Designing a minibinder against ribosome maturation factor RimM

The target, RimM from Chloroflexota: MSPSIECDVNKQDDNSEGSSVKDEPCFICIGKIHRTHGVQGEVVFLPMTDFPERIRRGKKVLIGEEHIPAVVKSVREKPPFLLIRFDQYSDETQIEWAKNKFVYVSIHDLPNLPDGEYYFHQLIGLDVVSPENNHIGILRDILETGANDVYVIQCENGKEELVPAIPQFVQEILIEEKKIVIKMPEWI

The starting binder, a helical protein of 91 residues: SLRELAREFREFIRGYSPEELEAIERDEEAFRDFARRFAERVAARFRILSAEELFRRFLEIWRQFRRQYGDNPDGLAILQVVFLRFLREHQ

The two are predicted to dock like this:
Amino acid sequence: MSPSIECDVNKQDDNSEGSSVKDEPCFICIGKIHRTHGVQGEVVFLPMTDFPERIRRGKKVLIGEEHIPAVVKSVREKPPFLLIRFDQYSDETQIEWAKNKFVYVSIHDLPNLPDGEYYFHQLIGLDVVSPENNHIGILRDILETGANDVYVIQCENGKEELVPAIPQFVQEILIEEKKIVIKMPEWI
Amino acid sequence: SLRELAREFREFIRGYSPEELEAIERDEEAFRDFARRFAERVAARFRILSAEELFRRFLEIWRQFRRQYGDNPDGLAILQVVFLRFLREHQ
Repeated sequence: MSPSIECDVNKQDDNSEGSSVKDEPCFICIGKIHRTHGVQGEVVFLPMTDFPERIRRGKKVLIGEEHIPAVVKSVREKPPFLLIRFDQYSDETQIEWAKNKFVYVSIHDLPNLPDGEYYFHQLIGLDVVSPENNHIGILRDILETGANDVYVIQCENGKEELVPAIPQFVQEILIEEKKIVIKMPEWI
Repeated sequence: SLRELAREFREFIRGYSPEELEAIERDEEAFRDFARRFAERVAARFRILSAEELFRRFLEIWRQFRRQYGDNPDGLAILQVVFLRFLREHQ
């Protein structure tokens, strides 16, 4: 599963609103509203998250590209869909604007990961040091290739280096120190 | 771009089973088939080098990978990066 965690810069499509990455909060897509259902403001929602069970009453979400806040009021299963109502909307007319919109959550609403697992946003920006504690650069990006992820390191010499995210090379992730210890490969 | 190359590699290997990917790491005949098909795909999409030149270079890279990392349990992870580095330098 591709990580659904993304800052606002992941869209290469038509929506390049011109905001700088540093000023924008990060949002994660959790699914899409297809259409309204019934007269009491339920919507037919297709989950696009690994954790659909976390979409429940009280969940704070953001609807559409404008990230309009809403709070889940109720959820009923209708596989492969969910039928969702929101506190802010009590009938079909009130929620009709949300048809065909994607739904997001803030990164602050992400589940805690098991020890040793990290979201990309926790890793991007870390200082990269060698096992000897020499500064190498900054972890600038992570590429998903279908095998192991590939870390893109912006080195102090101006070059970008690529490192597969495997224990041979990525030796420690020290989030509290904002560091990642990488044994740089000797490439052929 | 590097992200486009990574996406293309991801889509390409989705057509392979885990057993086929293991064979590609160890068996030159399996790798030749993989490399020829990937070279044709990359040449058509990115206009980097001819498909024949890409295939020849992929084979050289694979042989070098075998000598340096041949029994590494994460061989595909390493091999993909060697390919991406090469392709980036010729894009």

The site on the target takes in strand residues such as Leu143, Val150 and Leu162, the loop from Glu144 to Asn148, another loop around Ile166, and the tail from Glu186 to Ile188. Helix 1 of the binder lies along target Asp141 to Gly146, helix 4 meets the tail, and helix 5 crosses the nonpolar surface that includes Leu162 and Trp187.

All structures and binding outcomes here are computed predictions, untested by experiment. Each variant is made from the baseline, the best design so far, and compared with it.

In terms of binding, is the variant with L76A and R88D an improvement or a regression over the starting design?

Prediction: A regression. In helix 5, binder Leu76 rests against target Ala147, and binder Arg88 hydrogen-bonds to the backbone of target Glu160. Neither replacement keeps a steady contact, and hydrogen bonds to target Glu186 and Gln168 also disappear. Shorter reach and an acid placed near Glu160 may each contribute. Both substitutions are dropped.

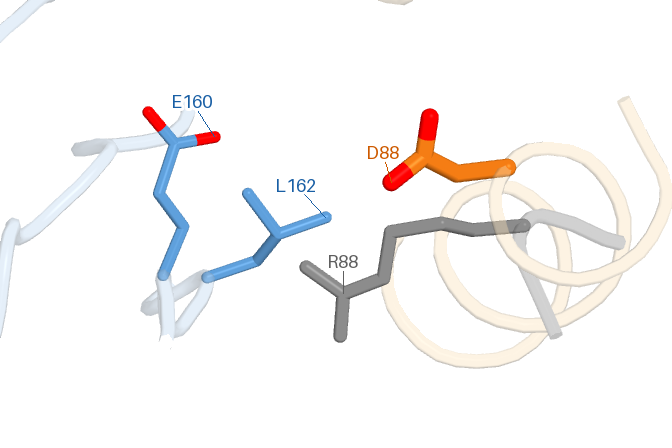
R88D beside target Glu160 and Leu162, with the old side chain in gray, the new in orange and target residues in blue. Dashes in these pictures mark polar contacts in a single prediction; the discussion ignores those that don't recur across predictions.

Do F9L and R85H improve complementarity at the interface?

Prediction: No, binding worsens greatly. Binder position 9, in helix 1, only grazes target Thr145 with either side chain. In helix 5, Arg85 forms a salt bridge with target Glu161 and lies against Leu162 and Trp187, whereas the shorter, mostly neutral histidine hardly reaches the target. That looks like the costlier change, although the pair does not isolate it.

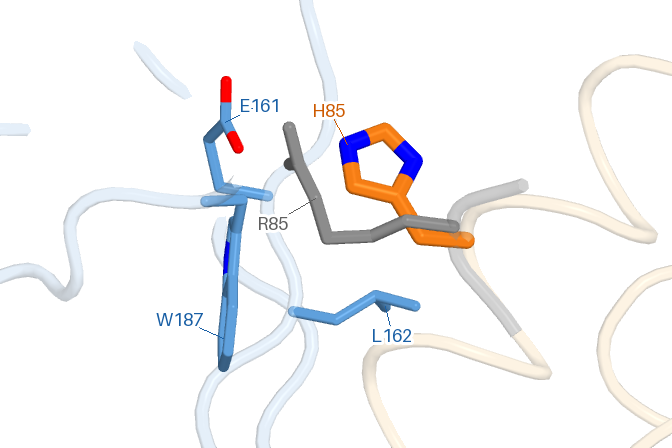
R85H with target Glu161, Leu162 and Trp187.

After V82L, would you expect the binder to attach better than before?

Prediction: Yes, it attaches better. Binder Val82, in helix 5, touches target Trp187 and Ile188, while leucine keeps to Trp187. Binder Tyr69 now meets Trp187 too, and binder Arg88 meets target Leu162. The larger side chain plausibly improves the fit around the tryptophan, outweighing a lost hydrogen bond to target Glu186 and lost contact with Phe169. V82L joins the baseline.

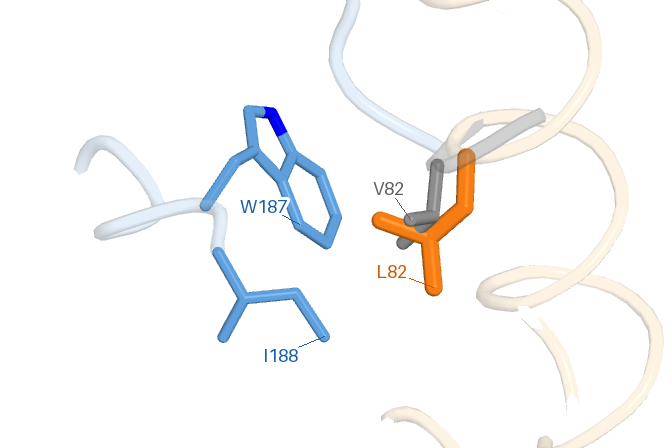
V82L with target Trp187 and Ile188.

In what direction, if any, would D74L and R85K move binding?

Prediction: Downward. In the loop before helix 5, binder Leu74 keeps the aspartate's contact with target Ile166 and adds Gln168. Lys85 preserves the positive charge but gives up target Leu162, and binder Tyr69 parts from target Trp187. Charge alone may be insufficient at position 85, though the loop substitution could share the blame.

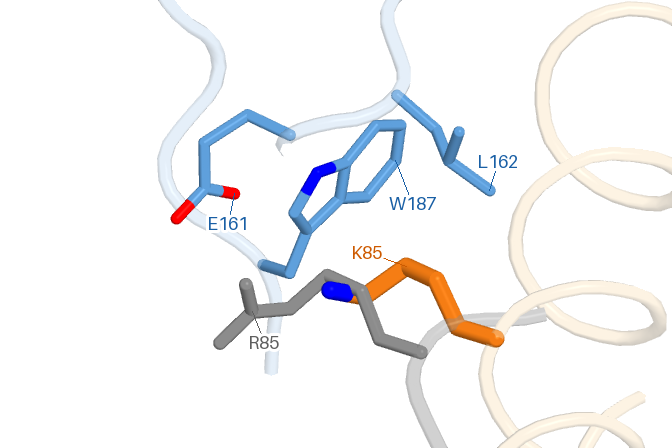
R85K with target Glu161, Leu162 and Trp187.

Is the Y69F variant an improvement or a regression over the baseline?

Prediction: Neither; it performs on par. Either ring at this helix 4 position leans on target Trp187, so the hydroxyl appears dispensable. Binder Gln68 regains its hydrogen bond to the backbone of target Glu186 without evident benefit. The baseline keeps tyrosine.

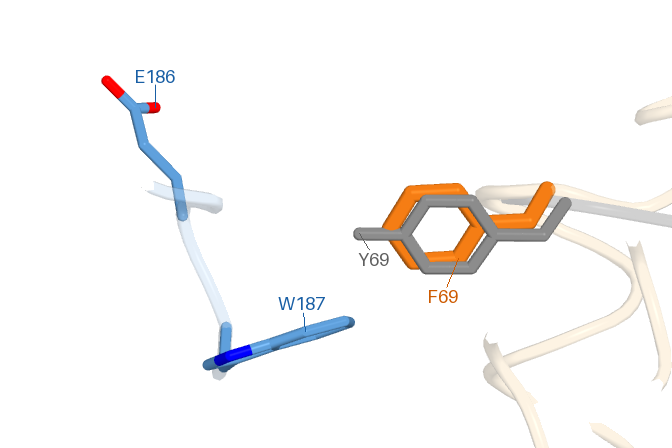
Y69F with target Glu186 and Trp187.

Does I24V improve the fit to the target?

Prediction: No, binding is about unchanged. Binder position 24 lies in helix 2, where neither isoleucine nor the smaller valine has lasting contact with the target. The substitution is set aside.

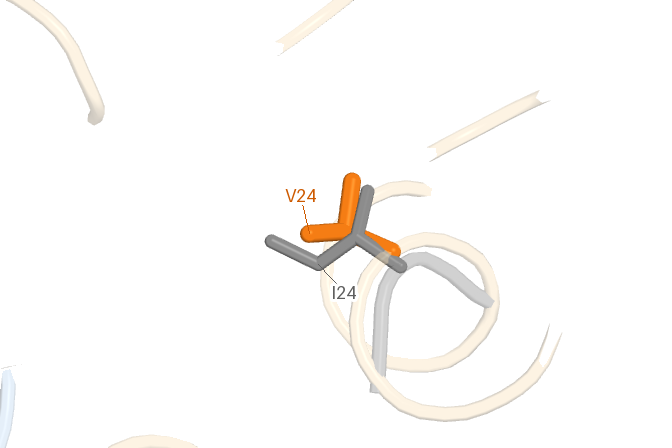
I24V, with no target residue close enough to draw.

With E29R, does the binder attach better than before?

Prediction: No, about as before. This substitution reverses a charge in helix 3, but neither side chain engages the target, which probably explains the indifference. The baseline keeps Glu29.

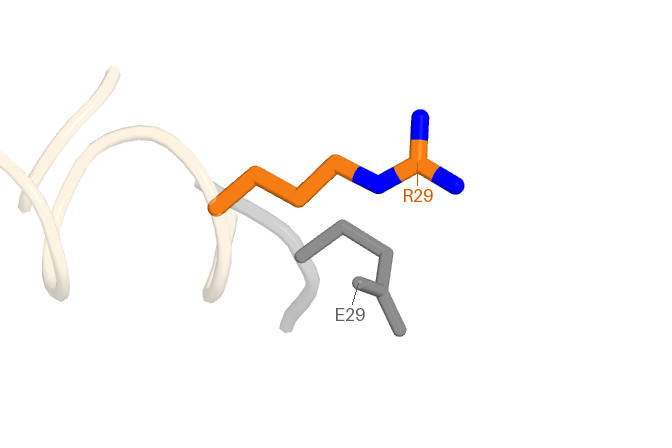
E29R, with no target residue near enough to show.

Which way, if any, would D74H move binding?

Prediction: Neither way; it stays about level. Histidine in this binder loop touches target Ile166, as aspartate does, and also reaches Pro167. An added contact need not bring a gain, and this substitution is not carried forward.

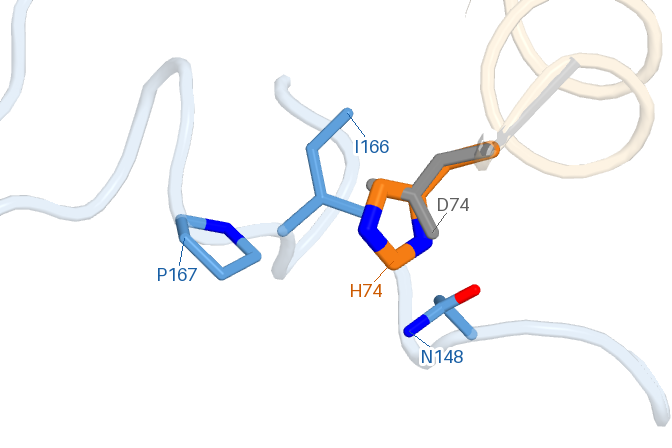
D74H with target Asn148, Ile166 and Pro167.

For binding, are R10L and Q68M together an improvement or a regression?

Prediction: A regression. Binder Arg10, in helix 1, runs along target Glu144 to Gly146, with a salt bridge to Glu144 and a backbone hydrogen bond to Thr145. Leucine merely touches Thr145. Binder Met68 meets target Ile188 just as glutamine does, while binder Gln80 loses target Val150. The contacts point toward the missing arginine without proving it responsible.

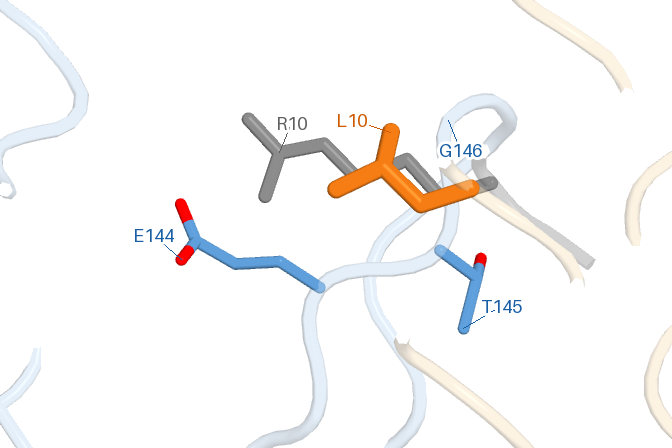
R10L with target Glu144, Thr145 and Gly146.

Do Y69F and Q80A together improve complementarity with the target?

Prediction: Yes, binding improves. Binder Gln80, in helix 5, hydrogen-bonds to target Thr145 and the Asn148 backbone and touches Val150; alanine simply sits against Thr145. Binder Phe69 stays on target Trp187, and binder Gln68 recovers its bond to the target's Glu186 backbone.

Since Y69F alone makes little difference, Q80A is the likely source of the gain, at least alongside Phe69. Perhaps a small, helix-favoring residue suits this spot better than a flexible amide whose hydrogen bonds must repay the cost of shedding water. Both substitutions join V82L in the baseline.

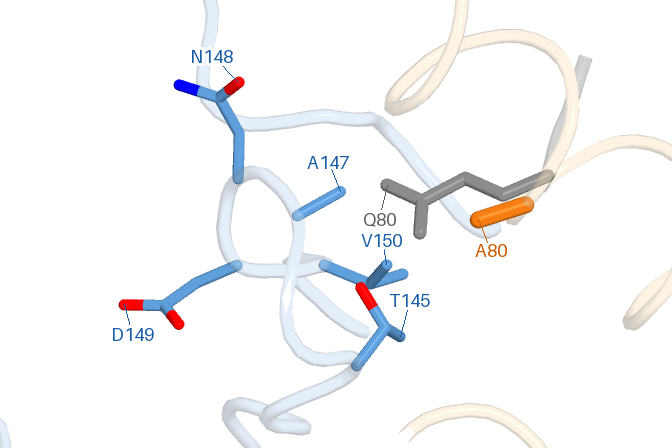
Q80A with target Thr145, Ala147, Asn148, Asp149 and Val150.

Can you say whether the binder attaches better after R3F?

Prediction: No, it attaches far less well. Binder Arg3, early in helix 1, pairs with target Asp141 and lies against Leu143. Phenylalanine cannot form that salt bridge and contacts target Glu160 instead. Binder Leu2 also loses target Leu143, and binder Gln68 loses target Ile188, suggesting that the arginine helps position the whole binder.

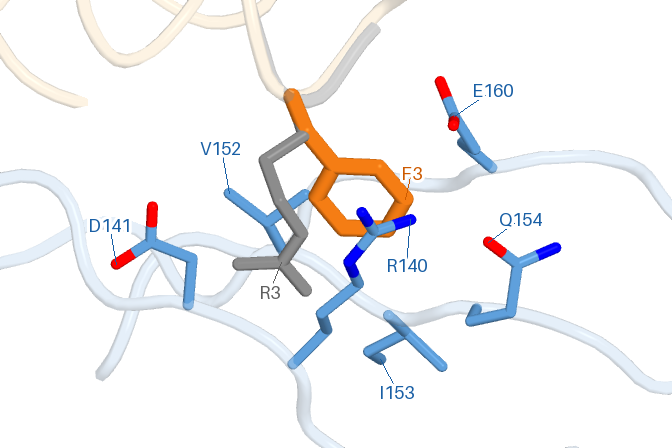
R3F, with the old binder laid onto the new pose, near target Asp141, Val152 and Glu160.

In what direction, if any, would A6G and R10Y shift binding?

Prediction: Downward. In helix 1, glycine lacks the methyl group that binder Ala6 sets against target Leu143, and it tends to destabilize helices. Binder Tyr10 still covers target Glu144 to Gly146 but offers no salt bridge, and binder Ala80 slips off target Thr145. Either substitution could account for the decline.

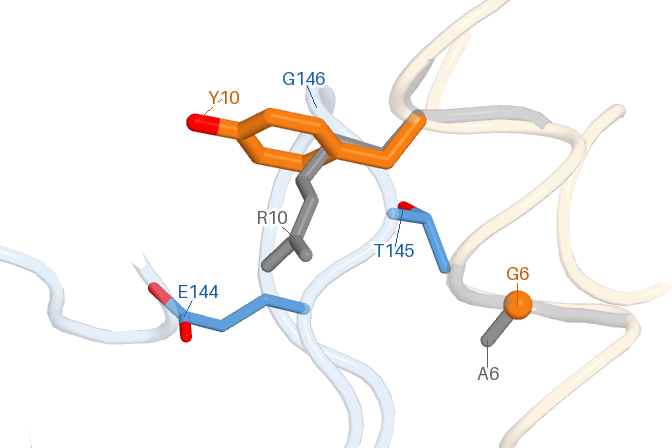
R10Y and A6G, with the old binder laid onto the new pose, near target Glu144, Thr145 and Gly146.

Is the variant with L76F and R85Y a step forward or back from the baseline?

Prediction: A step back. Binder Phe76 keeps leucine's contact with target Ala147. Binder Tyr85 stays against target Leu162 and Trp187 and adds hydrogen bonds to Glu161, Trp187 and the Leu162 backbone. Those contacts do not explain the result, though losses elsewhere might: binder Ala80 leaves target Thr145, and binder Arg88 leaves Leu162.

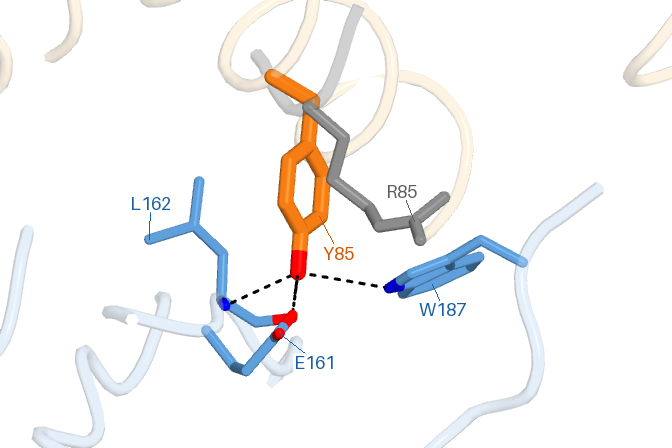
R85Y with target Glu161, Leu162 and Trp187.

Do I78F and R88W make the interface more complementary?

Prediction: No, binding worsens. In helix 5, binder Phe78 retains target Ile166 and Trp187 and gains Phe169. Binder Trp88, however, only brushes target Glu160, surrendering arginine's salt bridge and backbone hydrogen bond there, along with its contact with Leu162. Binder Arg3 also loses target Leu143. The lost polar pairing is a plausible cause, but the bulkier Phe78 may contribute.

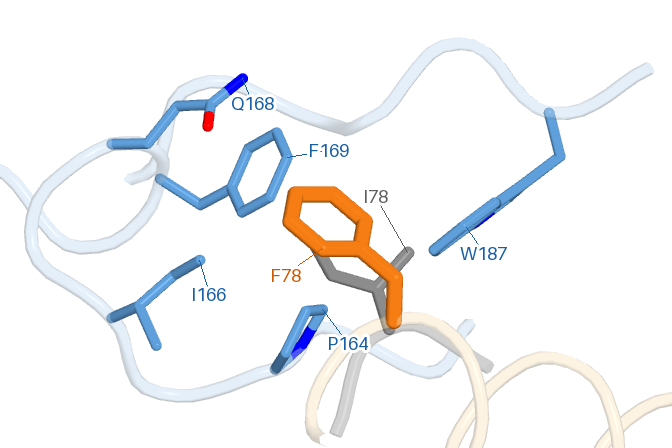
I78F with target Pro164, Ile166, Gln168, Phe169 and Trp187.

After N72W, does the binder hold the target better?

Prediction: No, about as before. Binder Asn72, in the loop after helix 4, hydrogen-bonds to target Gln168. Tryptophan instead lies across target Gln168 and Phe169, and binder Pro73 also comes against Gln168. The exchange of a hydrogen bond for surface contact seems roughly even, and Asn72 stays.

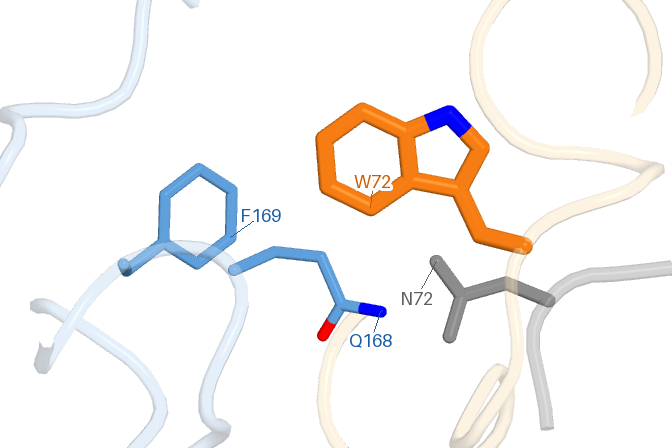
N72W with target Gln168 and Phe169.

Where, if anywhere, would A6H and R85I take binding?

Prediction: Sharply downward. Binder His6 keeps target Leu143, reaches Glu144 and Thr145, and hydrogen-bonds to the Glu144 backbone. Yet binder Phe9 and Ala80 lose Thr145, and binder Arg10 no longer rests against Glu144, as though histidine crowds its neighbors away. Binder Ile85 still touches target Leu162 and Trp187 but lacks arginine's charge. The two effects cannot be separated.

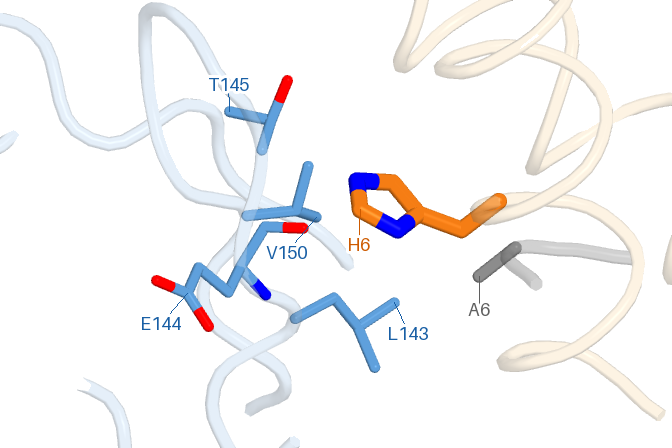
A6H with target Leu143, Glu144, Thr145 and Val150.

In terms of binding, are I13D and D74S an improvement or a regression?

Prediction: A regression. Binder Ile13, in helix 1, covers target Gly146, whereas aspartate only skims Thr145. Binder Ser74 preserves the contact with target Ile166. Replacing a nonpolar cover with a charge is the likelier cause, though neither substitution is tested alone.

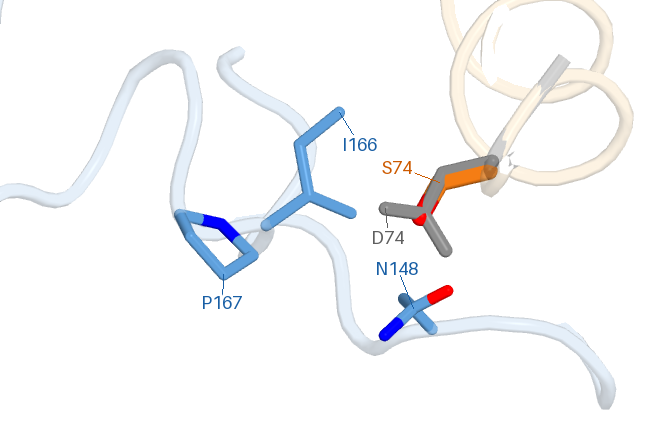
D74S with target Asn148, Ile166 and Pro167.

The best design overall carries Y69F, Q80A and V82L. It is predicted to bind far better than the starting design, and its interface is modelled with confidence.

Its sequence: SLRELAREFREFIRGYSPEELEAIERDEEAFRDFARRFAERVAARFRILSAEELFRRFLEIWRQFRRQFGDNPDGLAILAVLFLRFLREHQ

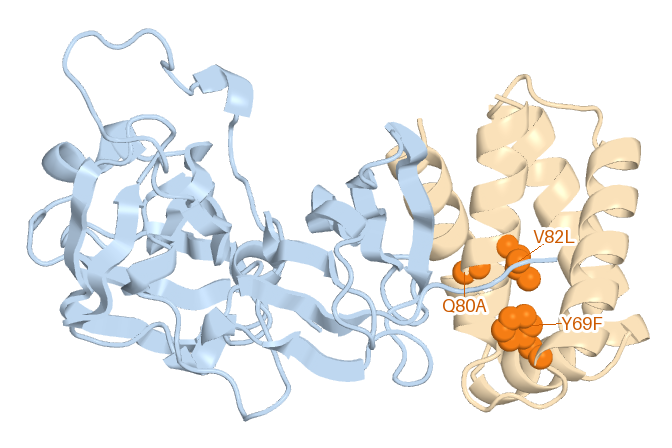
The whole final complex, with the target in pale blue, the binder in pale orange and the side chains changed by Y69F, Q80A and V82L as orange spheres.

What, then, does this target want from a binder? The predictions favor a nonpolar cluster around target Trp187, supplied by binder Phe69, Ile78, Val81 and Leu82, with leucine preferred over valine at 82. Near target Leu143 and Thr145 they favor small side chains, with alanine at binder positions 6 and 80. Variants carrying glycine or histidine at 6 fare worse, though each includes a second substitution.

Around that center, the predictions favor arginines, which can both pair with acids and lie along nonpolar surfaces. Binder Arg3 meets target Asp141, binder Arg10 meets target Glu144, and binder Arg88 meets target Glu160, while binder Arg85 spans target Leu162 and Trp187. Every variant replacing one of these is predicted to bind less well, although only Arg3 is tested alone. Paired substitutions likewise suggest keeping binder Ile13 and Leu76 over target Gly146 and Ala147.

The predictions thus argue against removing those arginines or crowding the target loop at Thr145. They show little return from larger side chains at binder loop positions 72 and 74, or from the substitutions tried away from the interface.